The chemical problem at this site was one of mixed character. The target offered a helical surface where greasy and aromatic side chains sat among acidic ones, with a few lysines at the edges. A binder had to cover the greasy part with something equally greasy and answer the negative charge without burying a charge of its own in the wrong place.

The target was the Kif4 protein from Symbiodinium, or possibly one domain of it, and the binder was a nanobody. Everything here, structures and outcomes alike, was computed by a model and not measured at the bench, so whether any design really binds is unknown.

Target sequence: MSRAAFRTLGPEDEEEDDPRKHDCKGRLDQREAVFNFKQQKLQTDMEMWFMEAVPEIFGASDSDDLDESLQEDAQAEIIEKICSTGDCEAMRQTLLDWLAQCPDPHRRDDFVGKAVSMALKVNMAGRSQK

Starting nanobody: QVQLVESGGGLVQPGGSLRLSCAASGFTFSERPMSWVRQAPGEGFEWVSSISKSGRVIDGDSAKGRFTTSRDDAKNTLYLQMSNLQPEDTGVYYCATRTGDDPFDFGFSWGQGTQVTVSS

The two are predicted to dock like this:
Amino acid sequence: MSRAAFRTLGPEDEEEDDPRKHDCKGRLDQREAVFNFKQQKLQTDMEMWFMEAVPEIFGASDSDDLDESLQEDAQAEIIEKICSTGDCEAMRQTLLDWLAQCPDPHRRDDFVGKAVSMALKVNMAGRSQK
Amino acid sequence: QVQLVESGGGLVQPGGSLRLSCAASGFTFSERPMSWVRQAPGEGFEWVSSISKSGRVIDGDSAKGRFTTSRDDAKNTLYLQMSNLQPEDTGVYYCATRTGDDPFDFGFSWGQGTQVTVSS
Repeated sequence: MSRAAFRTLGPEDEEEDDPRKHDCKGRLDQREAVFNFKQQKLQTDMEMWFMEAVPEIFGASDSDDLDESLQEDAQAEIIEKICSTGDCEAMRQTLLDWLAQCPDPHRRDDFVGKAVSMALKVNMAGRSQK
Repeated sequence: QVQLVESGGGLVQPGGSLRLSCAASGFTFSERPMSWVRQAPGEGFEWVSSISKSGRVIDGDSAKGRFTTSRDDAKNTLYLQMSNLQPEDTGVYYCATRTGDDPFDFGFSWGQGTQVTVSS
């Protein structure tokens, strides 16, 4: 199996998509999510992204300085939860509740919007993988 | 441009050991977390481990007790020492890191992978 095009994966749009303005497009059917290659790769990328980004929004250099509820085991649980949810508002609320301690609401809201966008991509990959 | 090249894979008997390397270039290696990910034949990706820029290692379930992740910032190289390998560890092992300079931008670069085959 080849990953030849992987290094060209683009970042998110440069507008730093305002998560509060991106309406969720309908609900994803959770029962149509099938074990698939693309979906799992995107979720793995998301796990790696959280590992770096969550400490950053709290001004920490890594997870050692964070409350245990924000460390990698909890991150993995949150990612699994939002990627299995078909409702963007539920994803957003889950993340906001989880990050309630964040001292910088601007950075928190930006992170939440990107995380919701990525969780939607994971869900869509599960439905369109064939 | 982020470039990652894995090496050190091969054929090994159950219970054996291998040391994988990932040579990195095109970014400031010492400022970026690095990860190992694997894919068994016909299966999805499984996160194996990550190491922060400060050297803190976070192991996935498959790595606990058997694999050791380390980095050498002077050599721009990430390592995975695997021991007590079993047939379930067969797969392609990739290293990965963030593509861009901004940790809030999503985008990961993966190497081409190195094949590990555990078979008697």

Numbering ran straight along each chain, not by an antibody scheme. In the starting model, the nanobody's Phe106 and Phe108, in CDR3, lay over the target's Asp45 and Trp49. Its Arg56, in CDR2, paired with the target's Asp64 and Glu72, and its Arg98, in CDR3, paired with Glu52. This was the first parent, and each design was compared with the parent of its moment.

## Design 1: Phe106 and Phe108

This design carried two mutations in CDR3, leucine in place of Phe106 and tryptophan in place of Phe108. Together they gave a predicted loss, and the parent stayed. In the parent, Phe106 touched the target's Asp45, Trp49 and Met118, while Phe108 touched Asp45, Met48 and Trp49. The model could not place the variant with confidence, so its new contacts were unknown. One mutation removed an aromatic ring and the other enlarged one, and a poorer fit against this patch was a fair inference, though neither change could be singled out.

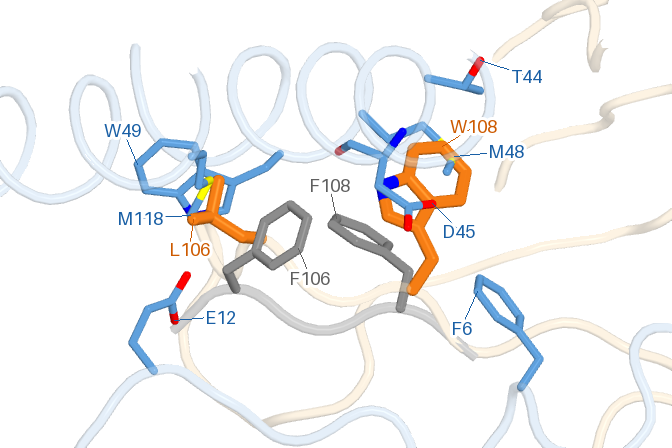
Leucine in place of Phe106 and tryptophan in place of Phe108, laid onto the parent's pose near the target's Asp45, Met48, Trp49 and Met118, with the old side chains gray, the new ones orange and the target blue. Throughout, dashed lines are the polar contacts of just the one model drawn; the text follows the consensus of the predictions, so the two can differ.

## Design 2: Gly107

Here the mutation was leucine in place of Gly107, between those two phenylalanines. It was predicted to weaken binding, and the parent was kept. Gly107 had no lasting contact with the target, so no direct interaction was given up. The variant had no reliable pose either. Leucine brought bulk to a spot that had none, which may have disturbed the loop holding its neighbors.

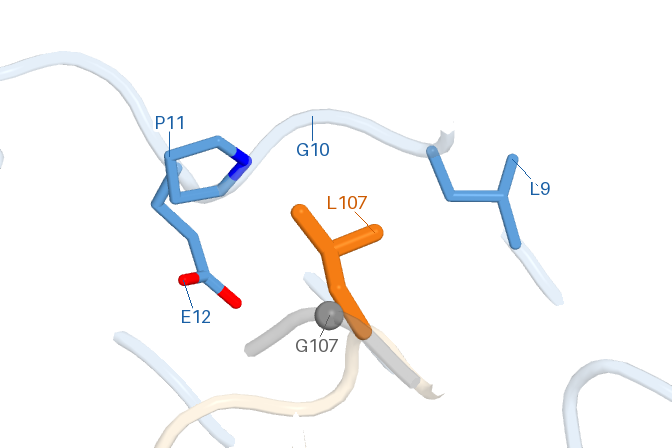
Leucine in place of Gly107, laid onto the parent's pose, with the target's Leu9, Gly10, Pro11 and Glu12.

## Design 3: Ser35

Glycine in place of Ser35, at the end of CDR1, was the single mutation. The complex was predicted to be destabilized, and the parent did not change. Ser35 had rested against the target's Met48. Glycine has no side chain to offer there, so a lost contact was the likely reason, although the model gave no dependable placement to confirm it.

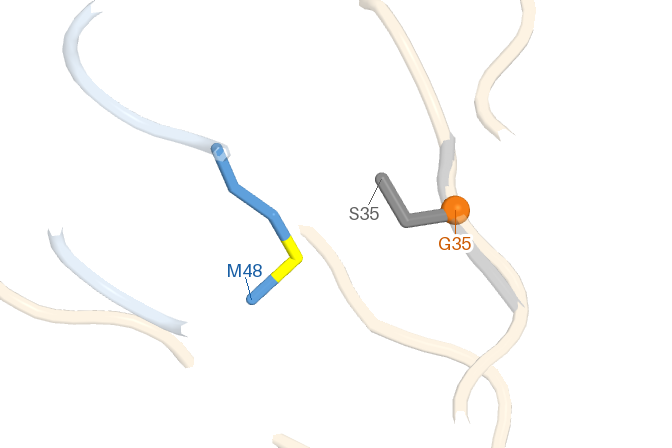
Glycine in place of Ser35, laid onto the parent's pose beside the target's Met48.

## Design 4: Asp105 and Phe108

Two CDR3 mutations came together: phenylalanine in place of Asp105 and tryptophan in place of Phe108. The predicted loss was large, and the parent remained. Asp105 had formed a salt bridge with the target's Lys114, which an uncharged phenylalanine could not keep. That loss probably mattered, but the change at Phe108 came with it, and the uncertain pose left their shares unresolved.

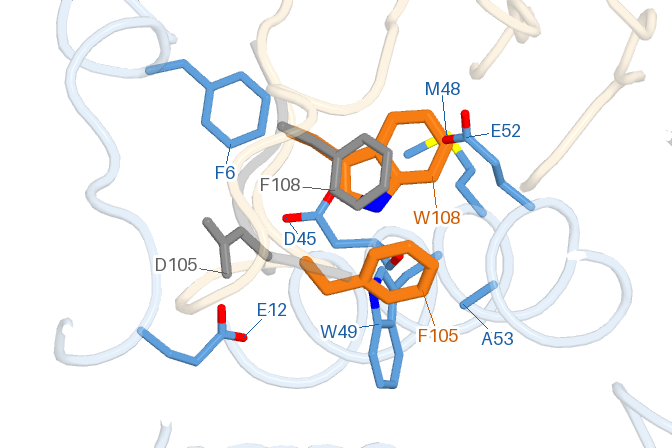
Phenylalanine in place of Asp105 and tryptophan in place of Phe108, laid onto the parent's pose, with the target's Asp45, Met48, Trp49 and Glu52 among the residues drawn.

## Design 5: Ser35 and Phe106

This design paired arginine in place of Ser35 with valine in place of Phe106. It was predicted to bind less well than the parent, which therefore stood. The arginine side chain kept touching the target's Met48 and added a hydrogen bond to that residue's backbone. Valine held on to Met118 but lost Asp45 and Trp49. The whole pose also shifted: the nanobody's Trp47 gained contact with Glu72, and its Val37 lost Thr44. The smaller, non-aromatic side chain may have cost more than the new hydrogen bond returned, but the pair was never separated.

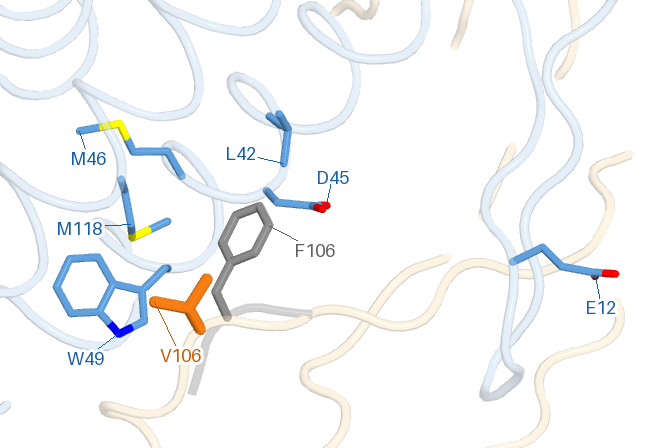
Valine in place of Phe106, with the target's Asp45, Trp49 and Met118 among the residues drawn.

## Design 6: Arg56 and Ile58

In CDR2, phenylalanine in place of Arg56 was combined with valine in place of Ile58. Predicted binding was about unchanged, and the parent was retained. Arg56 had made salt bridges to the target's Asp64 and Glu72. Phenylalanine gave those up, yet lay against Asp62 and Asp64, while valine kept Ile58's contact with Glu72. The ring's contacts may have made up for the missing charge, but the model did not show this directly.

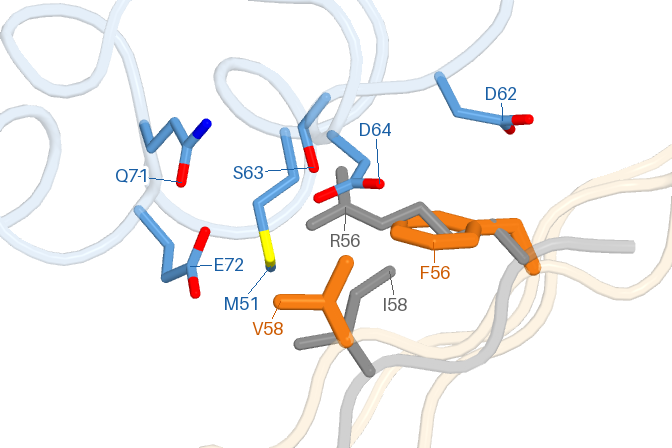
Phenylalanine in place of Arg56 and valine in place of Ile58, near the target's Asp62, Asp64 and Glu72.

## Design 7: Ser35 again

Isoleucine in place of Ser35 was the only mutation. The model predicted weaker binding, so the parent held its place. Serine is small and polar, and isoleucine is larger and greasy. Crowding against the target's Met48 was a plausible reason, but with no trustworthy pose it remained a guess.

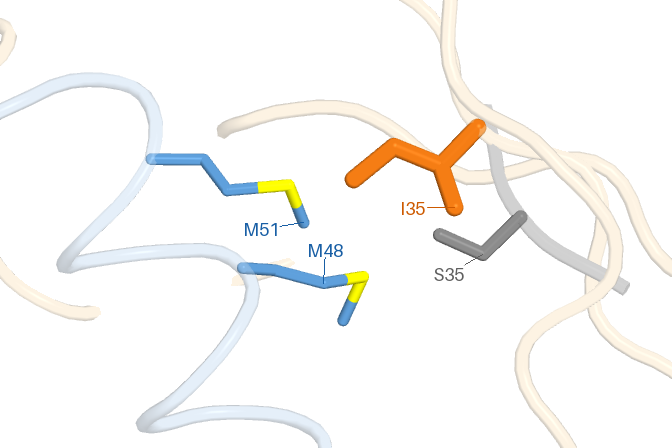
Isoleucine in place of Ser35, with the target's Met48 and Met51.

## Design 8: Arg98

Next came valine in place of Arg98, at the start of CDR3. This single mutation was predicted to destabilize the complex severely, and the parent was unchanged. Arg98 had formed a salt bridge with the target's Glu52. Valine carries no charge, so it left that acid without its partner, the simplest explanation for the size of the loss. The variant itself could not be placed confidently.

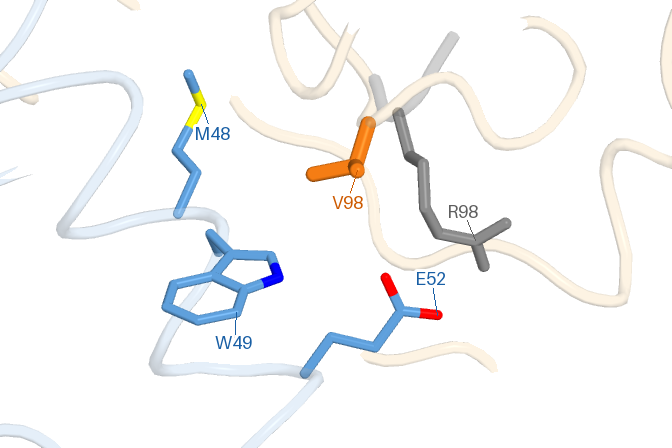
Valine in place of Arg98, laid onto the parent's pose, with the target's Met48, Trp49 and Glu52.

## Design 9: Ser35 and Ile58

This design joined glycine in place of Ser35 to phenylalanine in place of Ile58. A large predicted loss followed, and the parent stayed in use. Glycine at this position had already given a loss on its own, through the likely loss of contact with the target's Met48. The larger drop here hinted that phenylalanine did not suit the place where Ile58 had touched Glu72. Without a clear pose, or that mutation on its own, it was only a hint.

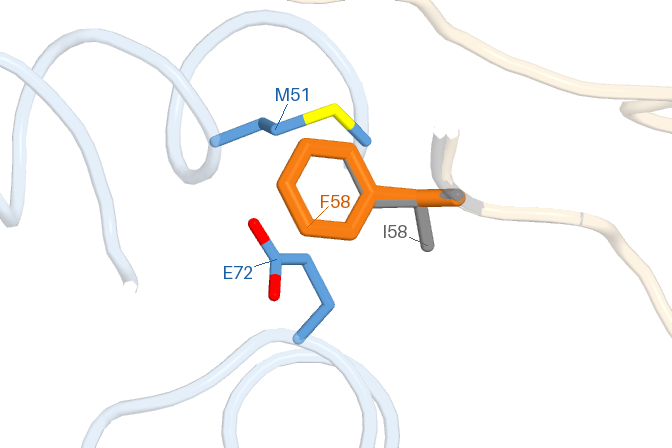
Phenylalanine in place of Ile58, laid onto the parent's pose, with the target's Met51 and Glu72.

## Design 10: Ser35 and Ser52

Threonine in place of Ser35 was combined with asparagine in place of Ser52, in CDR2. Binding was predicted to be about the same, and the parent carried on. Threonine kept the contact with the target's Met48 and, like serine, is a small side chain with a hydroxyl, which may be why it was tolerated. Asparagine made only marginal contact with Asp62 and Asp64, where serine had grazed Asp62 alone. The pose shifted, and the backbone of the nanobody's Phe104 gained a hydrogen bond to Trp49.

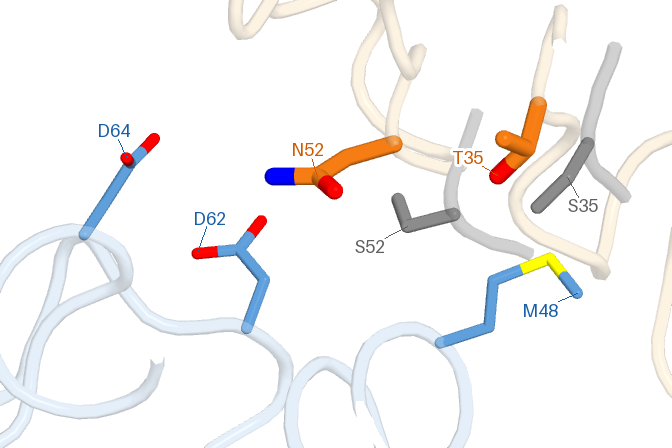
Threonine in place of Ser35 and asparagine in place of Ser52, with the target's Met48, Asp62 and Asp64.

## Design 11: Pro103 and Phe104

Two neighbors in CDR3 changed, with valine in place of Pro103 and aspartate in place of Phe104. There was no real predicted gain or loss, and the parent was kept. Pro103 had touched the target's Glu52 and Glu56, with a backbone hydrogen bond to Trp49; valine touched Met118 instead. Phe104 had covered Ala53, Glu56, Ile57 and Arg107, with a backbone hydrogen bond to Lys114; aspartate kept only a backbone hydrogen bond, now to Lys121. The pose moved, and Arg98 came to rest on Trp49. The exchange of contacts may have balanced out.

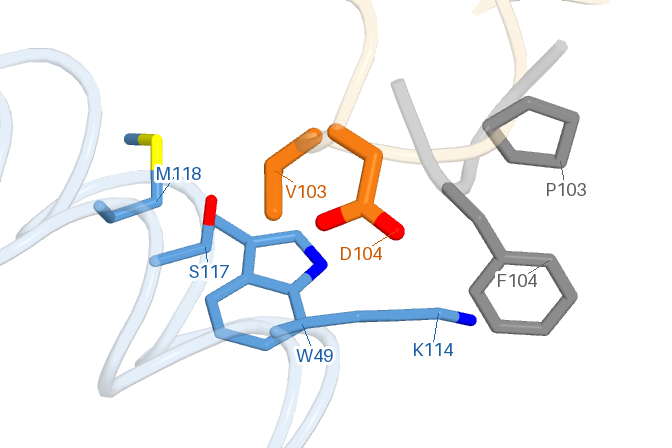
Valine in place of Pro103 and aspartate in place of Phe104, with the old binder laid onto the new pose and the target's Trp49, Lys114, Ser117 and Met118 drawn.

## Design 12: Ser50

Aspartate in place of Ser50, in CDR2, stood alone. It was predicted to weaken binding greatly, and the parent survived. Ser50 had sat against the target's Met51. A negative charge is a poor match for a greasy methionine, and a reasonable inference was that it could not be accommodated there. No confident placement was available to check this.

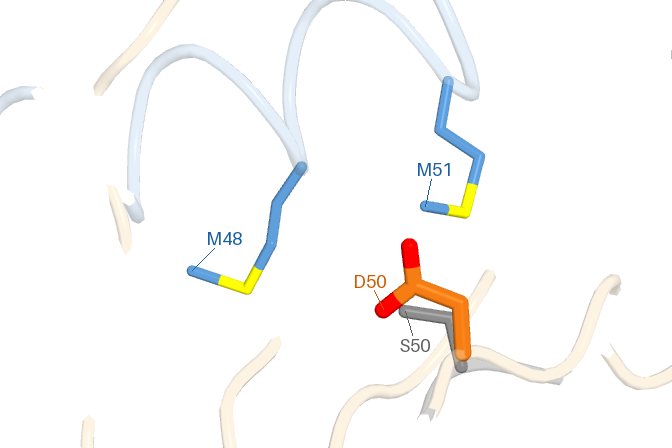
Aspartate in place of Ser50, laid onto the parent's pose, with the target's Met48 and Met51.

## Design 13: Phe108

Here lysine took the place of Phe108, with nothing else altered. The predicted loss was large, and the parent did not move. Lysine might have been attracted to the target's Asp45, but Phe108 had also covered Met48 and Trp49. Giving up an aromatic ring against those two probably outweighed any benefit from charge, though the variant's pose was too uncertain to show it.

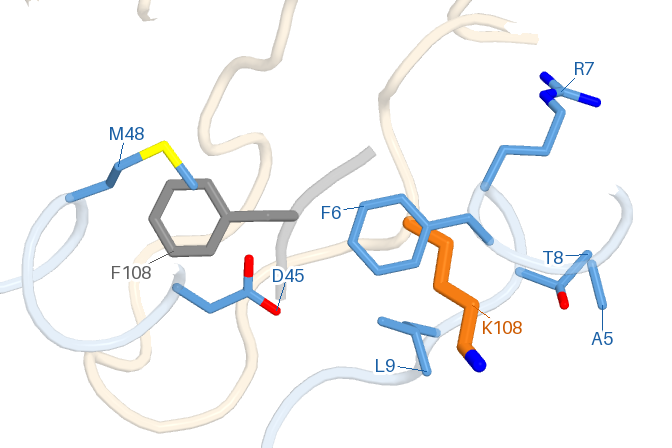
Lysine in place of Phe108, laid onto the parent's pose, with the target's Asp45 and Met48 among the residues drawn.

## Design 14: Pro33

The mutation was arginine in place of Pro33, in CDR1. It gave a predicted gain, and this design became the new parent. Both the old proline and the new arginine touched the target's Glu52, and the pose shifted. Arginine's positive charge suits an acidic neighbor better than proline does, which may account for the gain, although the model showed contact there and not a salt bridge.

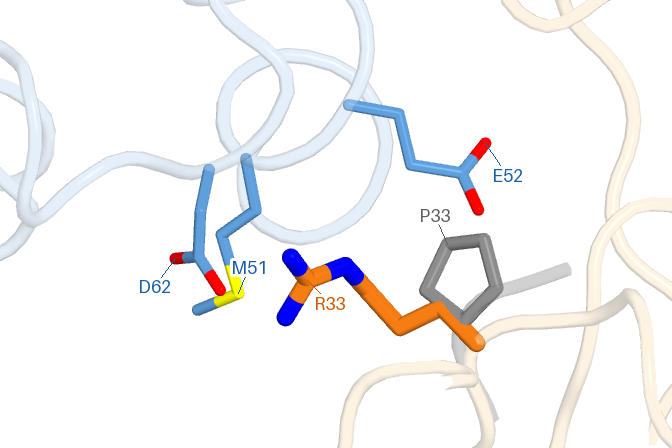
Arginine in place of Pro33, with the target's Met51, Glu52 and Asp62.

## Design 15: Ile58

On that new parent, arginine took the place of Ile58. The complex was predicted to be stabilized, and the design was carried forward as the parent. Isoleucine had only rested against the target's Glu72, whereas arginine formed salt bridges with both Asp64 and Glu72. Opposite charges meeting was the natural explanation.

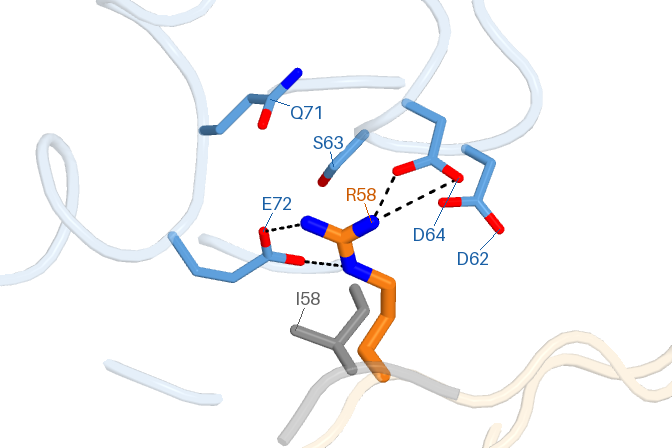
Arginine in place of Ile58, with the target's Asp62, Ser63, Asp64, Gln71 and Glu72.

## Design 16: Thr99 and Phe104

Two CDR3 mutations arrived together, serine in place of Thr99 and aspartate in place of Phe104. They were predicted to strengthen binding, and the pair became part of the parent. Neither new residue held a steady contact with the target, and Phe104's broad contacts were lost. Elsewhere, Phe106 gained Lys114 but lost Asp45, and the backbone of Phe108 gained a hydrogen bond to Asp45. Ser35 let go of Met48, and Pro103 lost its backbone hydrogen bond to Trp49. These mixed changes did not explain the gain, nor could it be assigned to either mutation.

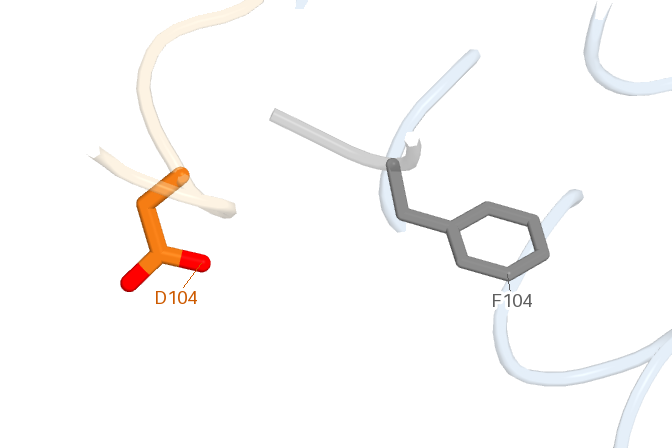
Aspartate in place of Phe104, with the old binder laid onto the new pose and no target residue close enough to be drawn.

## Design 17: Phe106

Proline in place of Phe106 was the lone mutation. Predicted binding was essentially level with the parent, which was retained. Proline kept contact with the target's Trp49 and Met118 but lost Lys114, and the backbone hydrogen bond from Phe108 to Asp45 disappeared. The two contacts that remained may have been enough to hold the prediction steady.

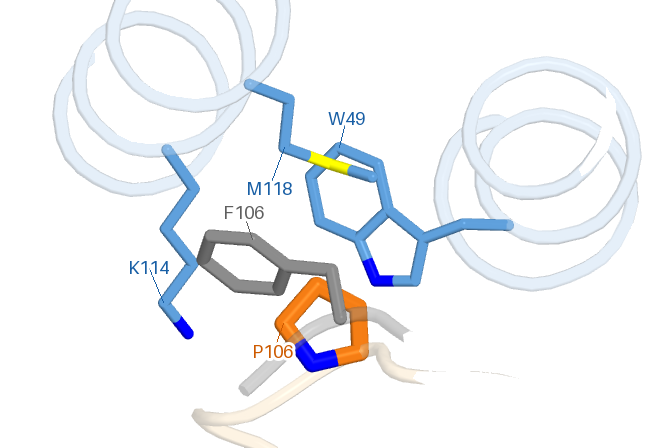
Proline in place of Phe106, with the target's Trp49, Lys114 and Met118.

## What the site wanted

The overall best was the parent that entered that last comparison. It carried arginine at 33 and 58, serine at 99 and aspartate at 104, and was predicted to bind far better than the starting nanobody.

Final nanobody: QVQLVESGGGLVQPGGSLRLSCAASGFTFSERRMSWVRQAPGEGFEWVSSISKSGRVRDGDSAKGRFTTSRDDAKNTLYLQMSNLQPEDTGVYYCATRSGDDPDDFGFSWGQGTQVTVSS

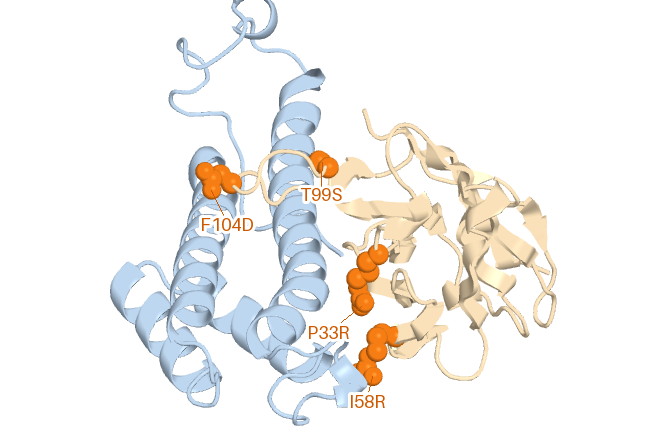
The whole final complex, with the target pale blue, the binder pale orange and the side chains that differ from the start shown as orange spheres.

The predictions favored positive charge facing the target's acids. Arginine at 58 met Asp64 and Glu72, and arginine at 33 lay by Glu52. Arg56 also paired with the acidic stretch, though phenylalanine there, tried alongside another mutation, cost little. Losing Arg98 was costly in the starting design, but its salt bridge was absent from the final model, so its later role was unclear.

Over Met48 and Trp49, the predictions favored phenylalanine at 108. Lysine did badly there, and tryptophan appeared only in losing pairs. Position 106 was more forgiving: proline held level, while leucine and valine lost only in company. The unmutated Phe45, Trp47 and Trp110 completed the greasy surface, and Trp110 also formed a hydrogen bond with Asp45.

Near Met48 and Met51, small side chains fared best. Serine suited position 35, threonine passed in a pair, and glycine and isoleucine lost. Aspartate at 50 was one to avoid, as was bulk at Gly107. Aspartate at 104 was acceptable in both pairs that contained it, for reasons the contacts left open. One flaw remained in the final model: the nanobody's Asp61 sat close to the target's Asp73, like charge facing like.